# Nanobody designs against the Steroidobacter IS66 accessory protein TnpB

The starting design was a 117-residue nanobody (VHH) modelled against TnpB, an accessory protein of an IS66 family insertion sequence from Steroidobacter.

Target, possibly one domain of the protein: MMRPGAEVAVYLCVAPVDGRKQAASLALLVEQSLGRNVFEPALYVFTTRRRDRVRILYWERNGLCLWSKRLEQQQFIWPRSAPGETVTMNGRTLNALLDGFDVFSQGHRELEIRRVG

Starting design: QVQLQESGGGLVQAGGSLRLSCKASGIIFSIYEMTWYRQAPGKERELVALINKGGRIITVDSVKGRFTISRDNVQNTVYLEMNNLKPEDTAVYYCNARNHKTGLRYWGQGTQVTVSS

Co-folded model of the target and the binder:
Amino acid sequence: MMRPGAEVAVYLCVAPVDGRKQAASLALLVEQSLGRNVFEPALYVFTTRRRDRVRILYWERNGLCLWSKRLEQQQFIWPRSAPGETVTMNGRTLNALLDGFDVFSQGHRELEIRRVG
Amino acid sequence: QVQLQESGGGLVQAGGSLRLSCKASGIIFSIYEMTWYRQAPGKERELVALINKGGRIITVDSVKGRFTISRDNVQNTVYLEMNNLKPEDTAVYYCNARNHKTGLRYWGQGTQVTVSS
């Protein structure tokens, strides 16, 4: 995946996730902990505790895809931690986050916080 | 009255095989996502494999290649075929049914699998 389309549905996991989890484990986390159907067309976005890495999980036709980006000298700006929460956004906002911008401090109207449960 | 009934557990030697079944009643089985979980003594319940209503499968890496989930929508039954069993597979295995559209979830009572060395 080079860059998501501007209108694609994106669900960002607020809590950091162990960087050793692979695509299948992340997909099971989406189903179990985030309560979402990993097979629907959407992007699931995770970071590690160090905030220097973003991983994007999605189902594509016949398999799981896991895209990863690591910042060599900086950290991604992530929303404040809250157990079980996801942030809903579109691909446009995700692209800004991937470029290192702070997309959370300005109260974006396109953002939605959803608690699982 | 919804009921999920697991069967097929037991004692088996390492390297052996077991086939678990979970028969569902009281639901429209074909529209439910079916999942096998397991819980070993002193450990948290973990997801092992899932099969969605369309037959797409995700299996956790630790058992991929050894465990196969399948479903029979005529018999309203989900299976877990377990091969090359190891002592670390010892656990109570639970069947779970989930309807992503309604959010309804149901659990079975579990079946014990014990793998001796």
């Amino acid at each position: 995946m080079m860059r998501p389309g501007a209108e694609v549905a994106v669900y960002l996991c607020v809590a950091p996730v162990d960087g050793r989890k692979q695509a299948a484990s992340l997909a099971l986390l989406v189903e179990q902990s985030l309560g979402r159907n990993v097979f629907e067309p959407a992007l699931y976005v995770f970071t590690t505790r160090r905030r220097d890495r973003v991983r994007i999980l999605y189902w594509e036709r016949n398999g799981l895809c896991l895209w990863s980006k690591r910042l060599e000298q900086q950290q991604f700006i992530w929303p404040r931690s809250a157990p079980g929460e996801t942030v809903t956004m579109n691909g446009r906002t995700l692209n800004a986050l991937l470029d290192g911008f702070d997309v959370f401090s300005q109260g974006h109207r396109e953002l939605e916080i959803r608690r699982v449960g | 009255q919804v009921q999920l009934q697991e069967s097929g557990g037991g004692l088996v030697q390492a390297g052996g095989s077991l086939r678990l079944s979970c028969k569902a009643s009281g639901i429209i089985f074909s529209i439910y996502e079916m999942t096998w979980y397991r819980q070993a003594p002193g450990k948290e319940r973990e997801l092992v494999a899932l099969i969605n209503k369309g037959g797409r499968i995700i299996t956790v890496d630790s058992v991929k290649g050894r465990f196969t989930i399948s479903r029979d929508n005529v018999q309203n039954t989900v299976y877990l075929e377990m091969n090359n069993l190891k002592p670390e597979d010892t656990a109570v295995y639970y069947c779970n049914a989930r309807n992503h559209k309604t959010g309804l979830r149901y659990w079975g009572q579990g079946t014990q699998v014990t793998v001796s060395s």

Residues are numbered sequentially along each chain, without an antibody numbering scheme. All structures were predicted and all binding outcomes inferred from them, with nothing measured.

The binder sat against a target helix and the loop after it. Its CDR2 residues Leu50, Asn52, Arg56 and Ile58 gathered around target Phe39, while framework residues met the helix at target Leu28 and Gln32. CDR3 reached target Glu31, Gly35 and Asn37.

## 1. L50Y and R56K

In CDR2, Leu50 had rested on target Glu31 and Phe39, and Arg56 on target Phe39 and Trp59. Introducing L50Y and R56K lowered the binder's predicted affinity. The variant could not be placed reliably, so contacts offered no explanation. The starting design was retained.

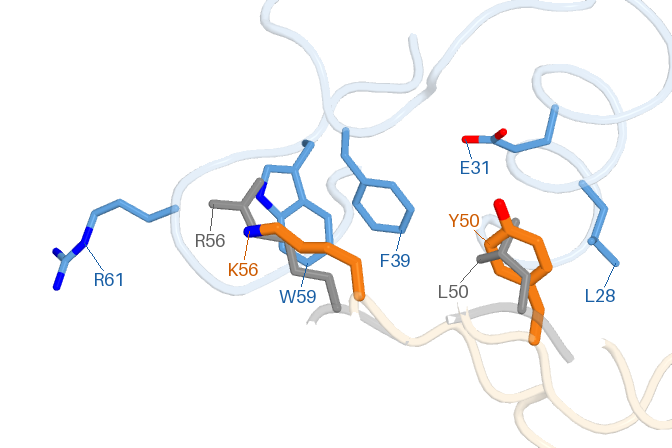
L50Y and R56K near target Glu31, Phe39 and Trp59, with old side chains gray, new ones orange and target residues blue. The close-ups each come from a single predicted structure, whose polar contacts are dashed; the text goes by what most predictions agree on, which may be fewer bonds.

## 2. N52M and I58F

Binder Asn52 had touched target Phe39, while Ile58 filled a hydrophobic patch formed by target Ala24, Ala27, Leu28, Phe39 and Leu64. With N52M and I58F, the modelled grip loosened and the binder's position became uncertain. A rigid ring may have fitted the patch poorly, though methionine could also have been responsible.

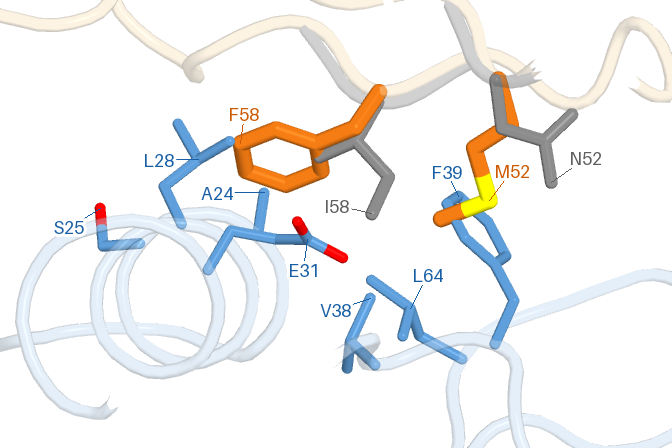
I58F and N52M laid onto the earlier pose, near target Ala24, Leu28, Phe39 and Leu64.

## 3. N52Y and R98K

Binder Asn52 had lain against target Phe39, and Arg98 in CDR3 had hydrogen-bonded to the backbone of target Glu31 and Gly35. N52Y with R98K rendered the binder less sticky in the prediction. No dependable pose emerged to show whether the bulkier tyrosine or the shorter lysine mattered more.

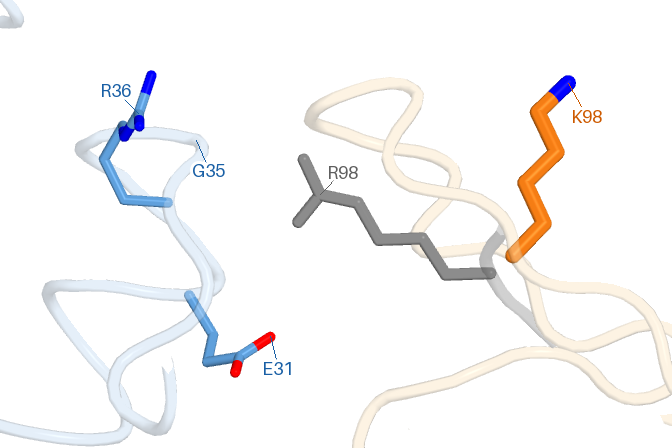
R98K beside target Glu31, Gly35 and Arg36.

## 4. I58F and R98Y

Binder Ile58 had occupied the hydrophobic patch, and Arg98 had held the target backbone at Glu31 and Gly35. The I58F and R98Y variant was expected to bind less tightly than the best design so far. Its placement was unresolved, but a second setback involving Phe58 cast suspicion on that ring.

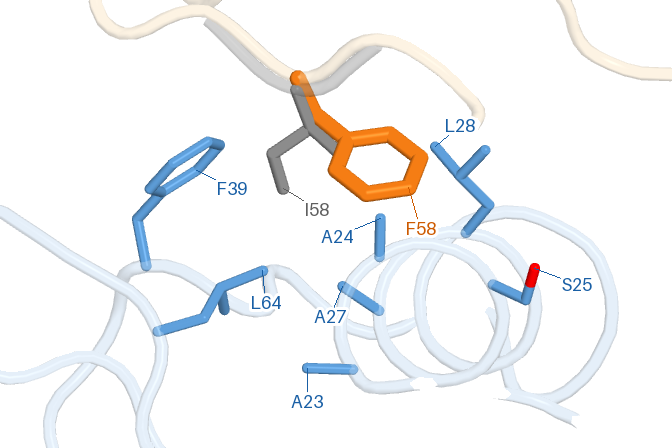
I58F laid onto the earlier pose, among target Ala24, Ala27, Leu28, Phe39 and Leu64.

## 5. N52L and I58W

Binder Asn52 and Ile58 had both touched target Phe39, with Ile58 also meeting the helix. For N52L with I58W, the prediction was worse binding, without a trustworthy pose. Tryptophan may have been too large for the space isoleucine filled, although leucine's effect could not be separated.

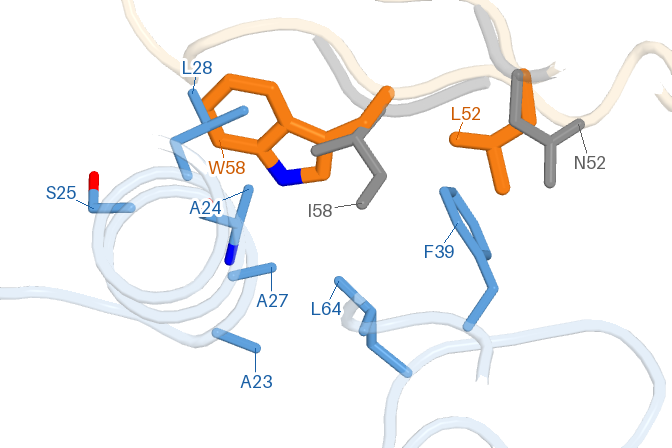
I58W and N52L laid onto the earlier pose, near target Ala24, Leu28, Phe39 and Leu64.

## 6. E33V and R98Y

Glu33 in CDR1 had sat close to the likewise negative target Glu31, and binder Arg98 had bonded to the nearby backbone. Introducing E33V and R98Y raised the predicted affinity, and both were carried forward.

Val33 only grazed target Glu31 and Gln32, while Tyr98 rested on Gly35. Binder Thr35, Tyr37 and Arg105 gained hydrogen bonds to target Gln32, the last to its backbone, though some contacts with Leu28, Phe39 and Leu64 disappeared. Relief of charge repulsion plausibly helped, but neither change was tested alone.

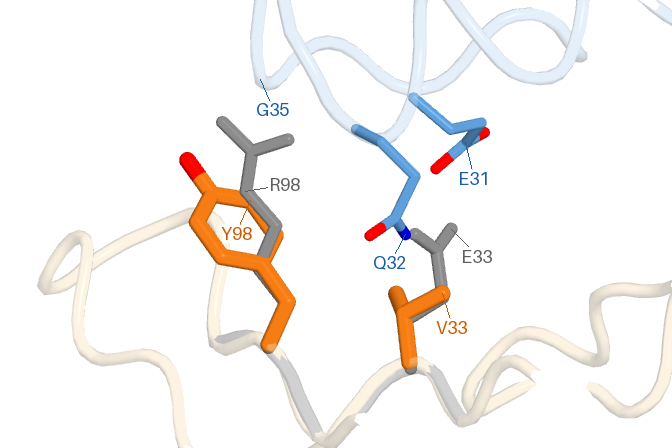
R98Y and E33V near target Glu31, Gln32 and Gly35, with the old binder laid onto the new pose.

## 7. I58H and Y98I

Binder Ile58 had covered target Ala24, Ala27, Leu28 and Phe39, and Tyr98 had leaned on Gly35. After I58H and Y98I, the computed grip was much looser, with no reliable placement. A polar ring probably suited the hydrophobic patch badly, and losing tyrosine's broad face may have added to the cost.

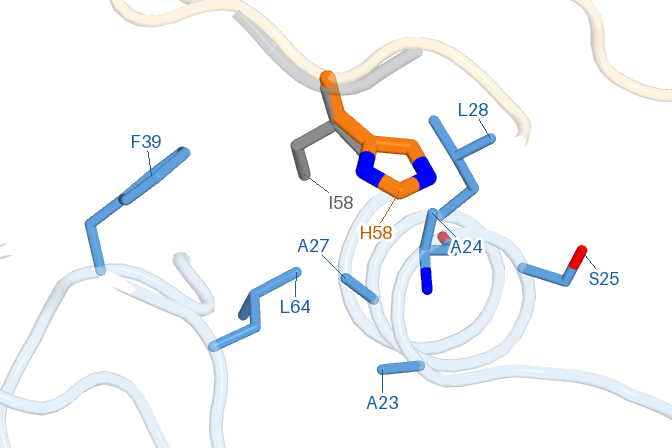
I58H laid onto the earlier pose, among target Ala24, Ala27, Leu28 and Phe39.

## 8. R56G and I57N

In CDR2, Arg56 had packed against target Phe39, which Ile57 only brushed. R56G with I57N made the binder far stickier in the model, giving a new best design so far.

Both new residues made only glancing contact with Phe39, and the binder shifted. Its Val33 now met target Glu31, Thr35 met Leu28 and Leu47 met Ala24. Thr35 and Tyr37 lost their bonds to target Gln32, and Leu50 left Glu31. Glycine and asparagine both suit tight turns, so the pair may have let the loop settle into a better fit.

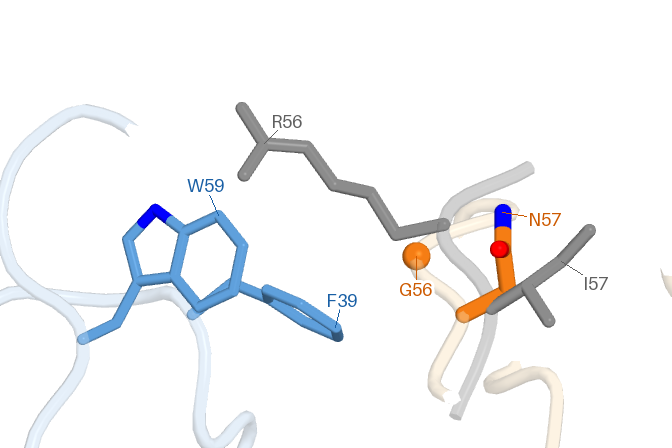
R56G and I57N near target Phe39 and Trp59.

## 9. Y98R and R105H

In the shifted pose, CDR3 residues Tyr98 and Arg105 had both engaged target Gln32, by packing and hydrogen bonding respectively. The Y98R and R105H variant was predicted to bind far less tightly than the best design so far.

Arg98 touched Gln32 and bonded to its backbone, but His105 made no lasting contact. The binder moved again, gaining contacts at target Ala27 and Glu31 while losing those just acquired by Val33, Thr35 and Leu47. The earlier seating on the helix was apparently worth more.

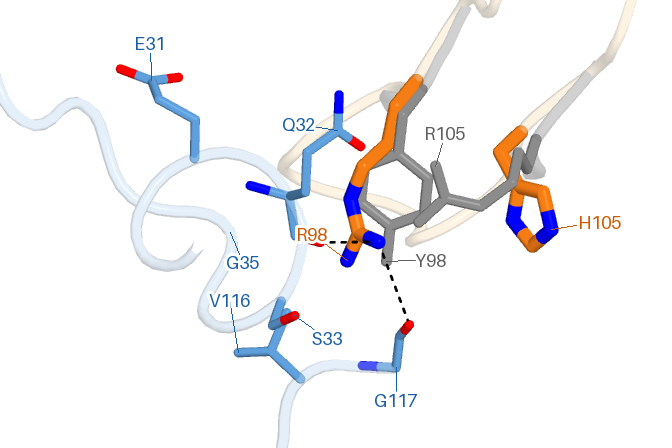
Y98R and R105H near target Glu31, Gln32 and Gly35, with the old binder laid onto the new pose.

## 10. V33I and I58L

Binder Val33 had touched target Glu31, and Ile58 had contacted Ala24, Phe39 and Leu64. V33I with I58L was predicted to leave binding about the same, and neither was adopted.

Ile33 additionally reached target Gln32. Leu58 kept Phe39 and Leu64 but missed Ala24, and binder Leu50 lost target Ala27. Both positions seemed to tolerate a similar aliphatic side chain.

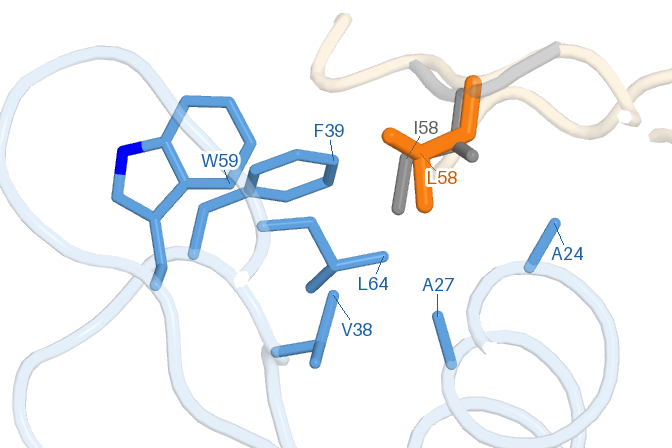
I58L among target Ala24, Phe39 and Leu64.

## 11. L50V and T59P

Binder Leu50 had packed against target Ala27 and Leu28, while its CDR2 neighbour Thr59 skimmed Ala24. Introducing L50V and T59P sharply lowered the predicted affinity and left the pose undetermined. Valine may have fallen short of the helix, or proline may have distorted the binder's backbone.

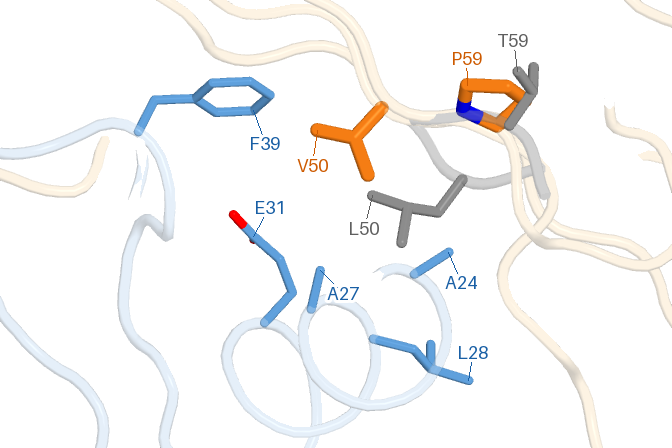
L50V and T59P near target Ala24, Ala27 and Leu28.

## 12. T35S and L50A

Thr35 in CDR1 had touched target Leu28, and binder Leu50 had covered both Ala27 and Leu28. With T35S and L50A, the modelled grip slackened greatly, and no convincing complex formed. Both changes trimmed side chains facing Leu28, probably leaving it poorly covered.

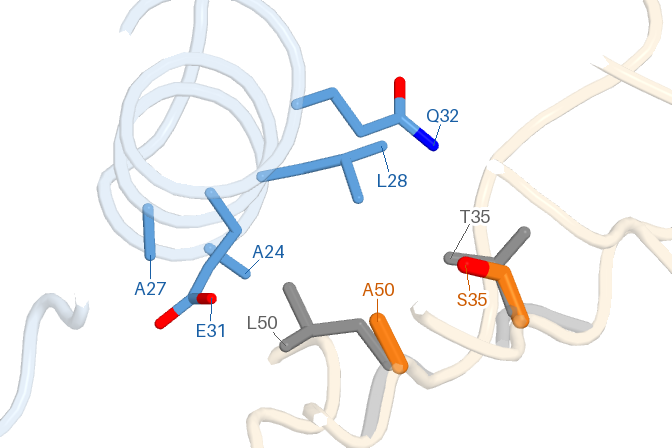
L50A and T35S laid onto the earlier pose, near target Ala27, Leu28 and Gln32.

## 13. L50I and N52L

Binder Leu50 had rested on target Ala27 and Leu28, and Asn52 by now hydrogen-bonded to target Glu31 and Asn37. L50I with N52L left the binder far less sticky in the prediction, with its position in doubt. Leucine's side chain could not have supplied those bonds, and isoleucine's earlier branch may have fitted the helix less well.

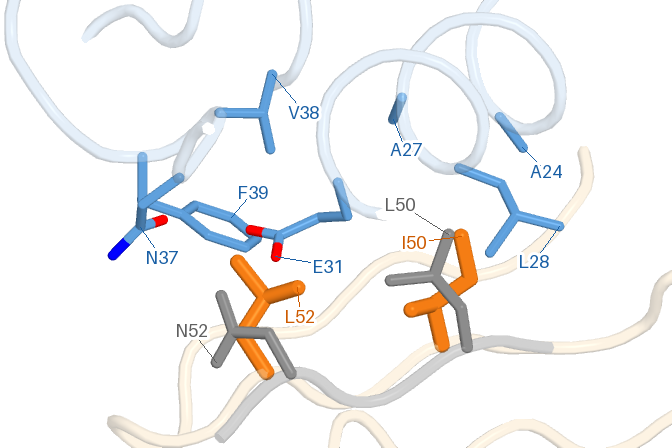
N52L and L50I near target Ala27, Leu28, Glu31 and Asn37.

## 14. N52H and H100Q

Binder Asn52 had bridged target Glu31 and Asn37. His100 in CDR3 had bonded to the backbone of target Gln32 and Ser33 and nestled against Leu34, Gly35 and Val116. The N52H and H100Q variant was expected to bind much less tightly than the best design so far.

His52 touched target Glu31, Asn37 and Phe39 but bonded only to Glu31. Gln100 bonded to Glu31 and the Arg36 backbone, leaving Leu34 and Val116. Binder Val33 and Thr35 also lost their helix contacts. The new hydrogen bonds apparently could not replace the lost fit.

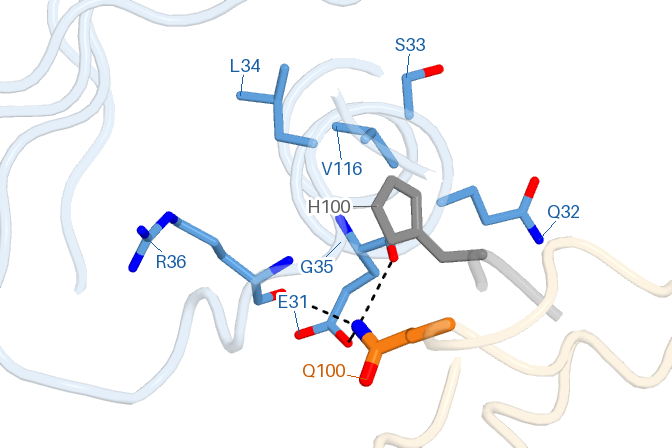
H100Q near target Glu31, Gln32, Leu34, Gly35, Arg36 and Val116.

## 15. F29L and L50Y

Phe29 in CDR1 had made no consistent target contact, while binder Leu50 had lain on target Ala27 and Leu28. For F29L with L50Y, the prediction was better binding, and both were kept.

Leu29 also stayed clear of the target. Tyr50 retained Ala27 and Leu28 and added packing and a hydrogen bond with Glu31, although binder Thr35 lost Leu28. Tyrosine plausibly helped by offering both a hydrophobic face and a hydroxyl, but an indirect effect of F29L remained possible. L50Y had fared differently in design 1, with another partner change and before the pose shifted.

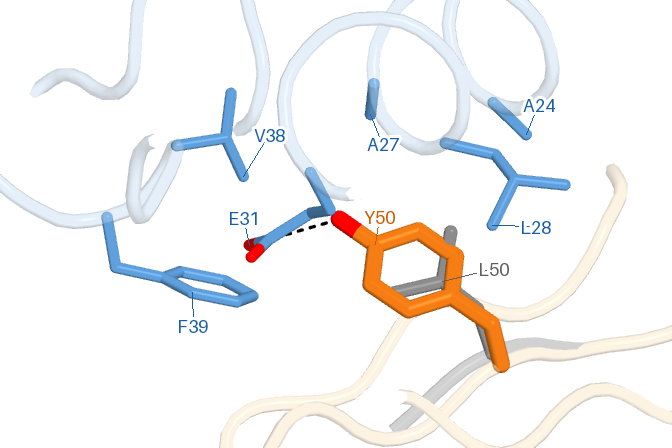
L50Y against target Ala27, Leu28 and Glu31.

## 16. Y98L and H100R

Binder Tyr98 had packed on target Gln32, and His100 had bonded to that residue's backbone while touching Leu34, Gly35 and Val116. Introducing Y98L and H100R lowered the predicted affinity, so neither was kept.

Leu98 still touched Gln32. Arg100 formed a salt bridge with target Glu31 but gave up Leu34 and Val116, while binder Tyr50 lost its bond to Glu31 and Asn52 its packing there. Arginine may have competed for a glutamate that was already well partnered.

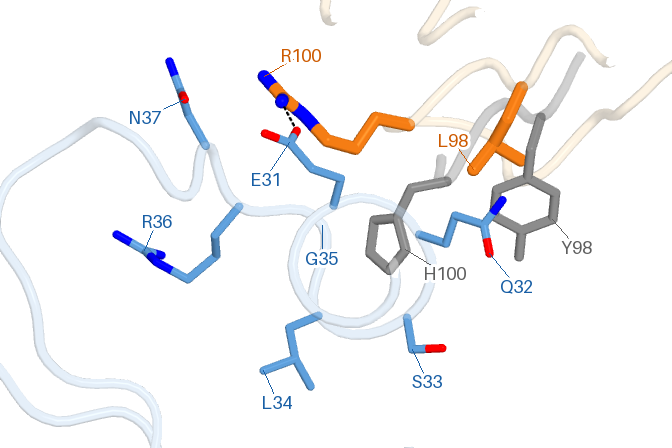
H100R and Y98L near target Glu31, Gln32, Leu34 and Gly35.

## The best design and what the target wants

Design 15 was the best overall, carrying F29L, E33V, L50Y, R56G, I57N and R98Y. It had a confidently modelled interface and was predicted to bind far better than the starting design.

Final design: QVQLQESGGGLVQAGGSLRLSCKASGIILSIYVMTWYRQAPGKERELVAYINKGGGNITVDSVKGRFTISRDNVQNTVYLEMNNLKPEDTAVYYCNAYNHKTGLRYWGQGTQVTVSS

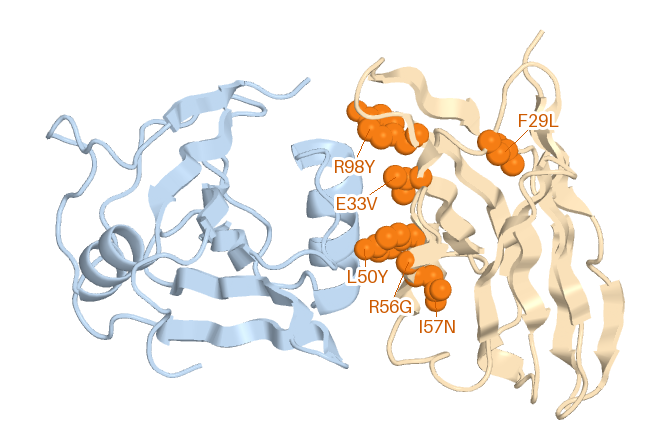
The whole final complex, with the target pale blue, the binder pale orange and side chains that differ from the start as orange spheres.

The predictions favored close cover of the target helix at Ala24, Ala27 and Leu28, supplied by binder Leu47, Tyr50 and an aliphatic residue at 58 that also reached target Phe39 and Leu64. They favored neutral partners for target Glu31: binder Val33 for packing, and Tyr50 and Asn52 for hydrogen bonds, with Asn52 also reaching target Asn37. In CDR3, they preferred Tyr98 on target Gln32 and His100 against Leu34, Gly35 and Val116. Binder Gly56 and Asn57 were favored together despite little direct contact.

Because changes came in pairs, individual preferences remained inferences. The predictions argued against a negative charge at binder position 33, rings at 58, smaller or β-branched residues at 50, and replacing Asn52 or His100, even when the replacement offered a new bond to target Glu31.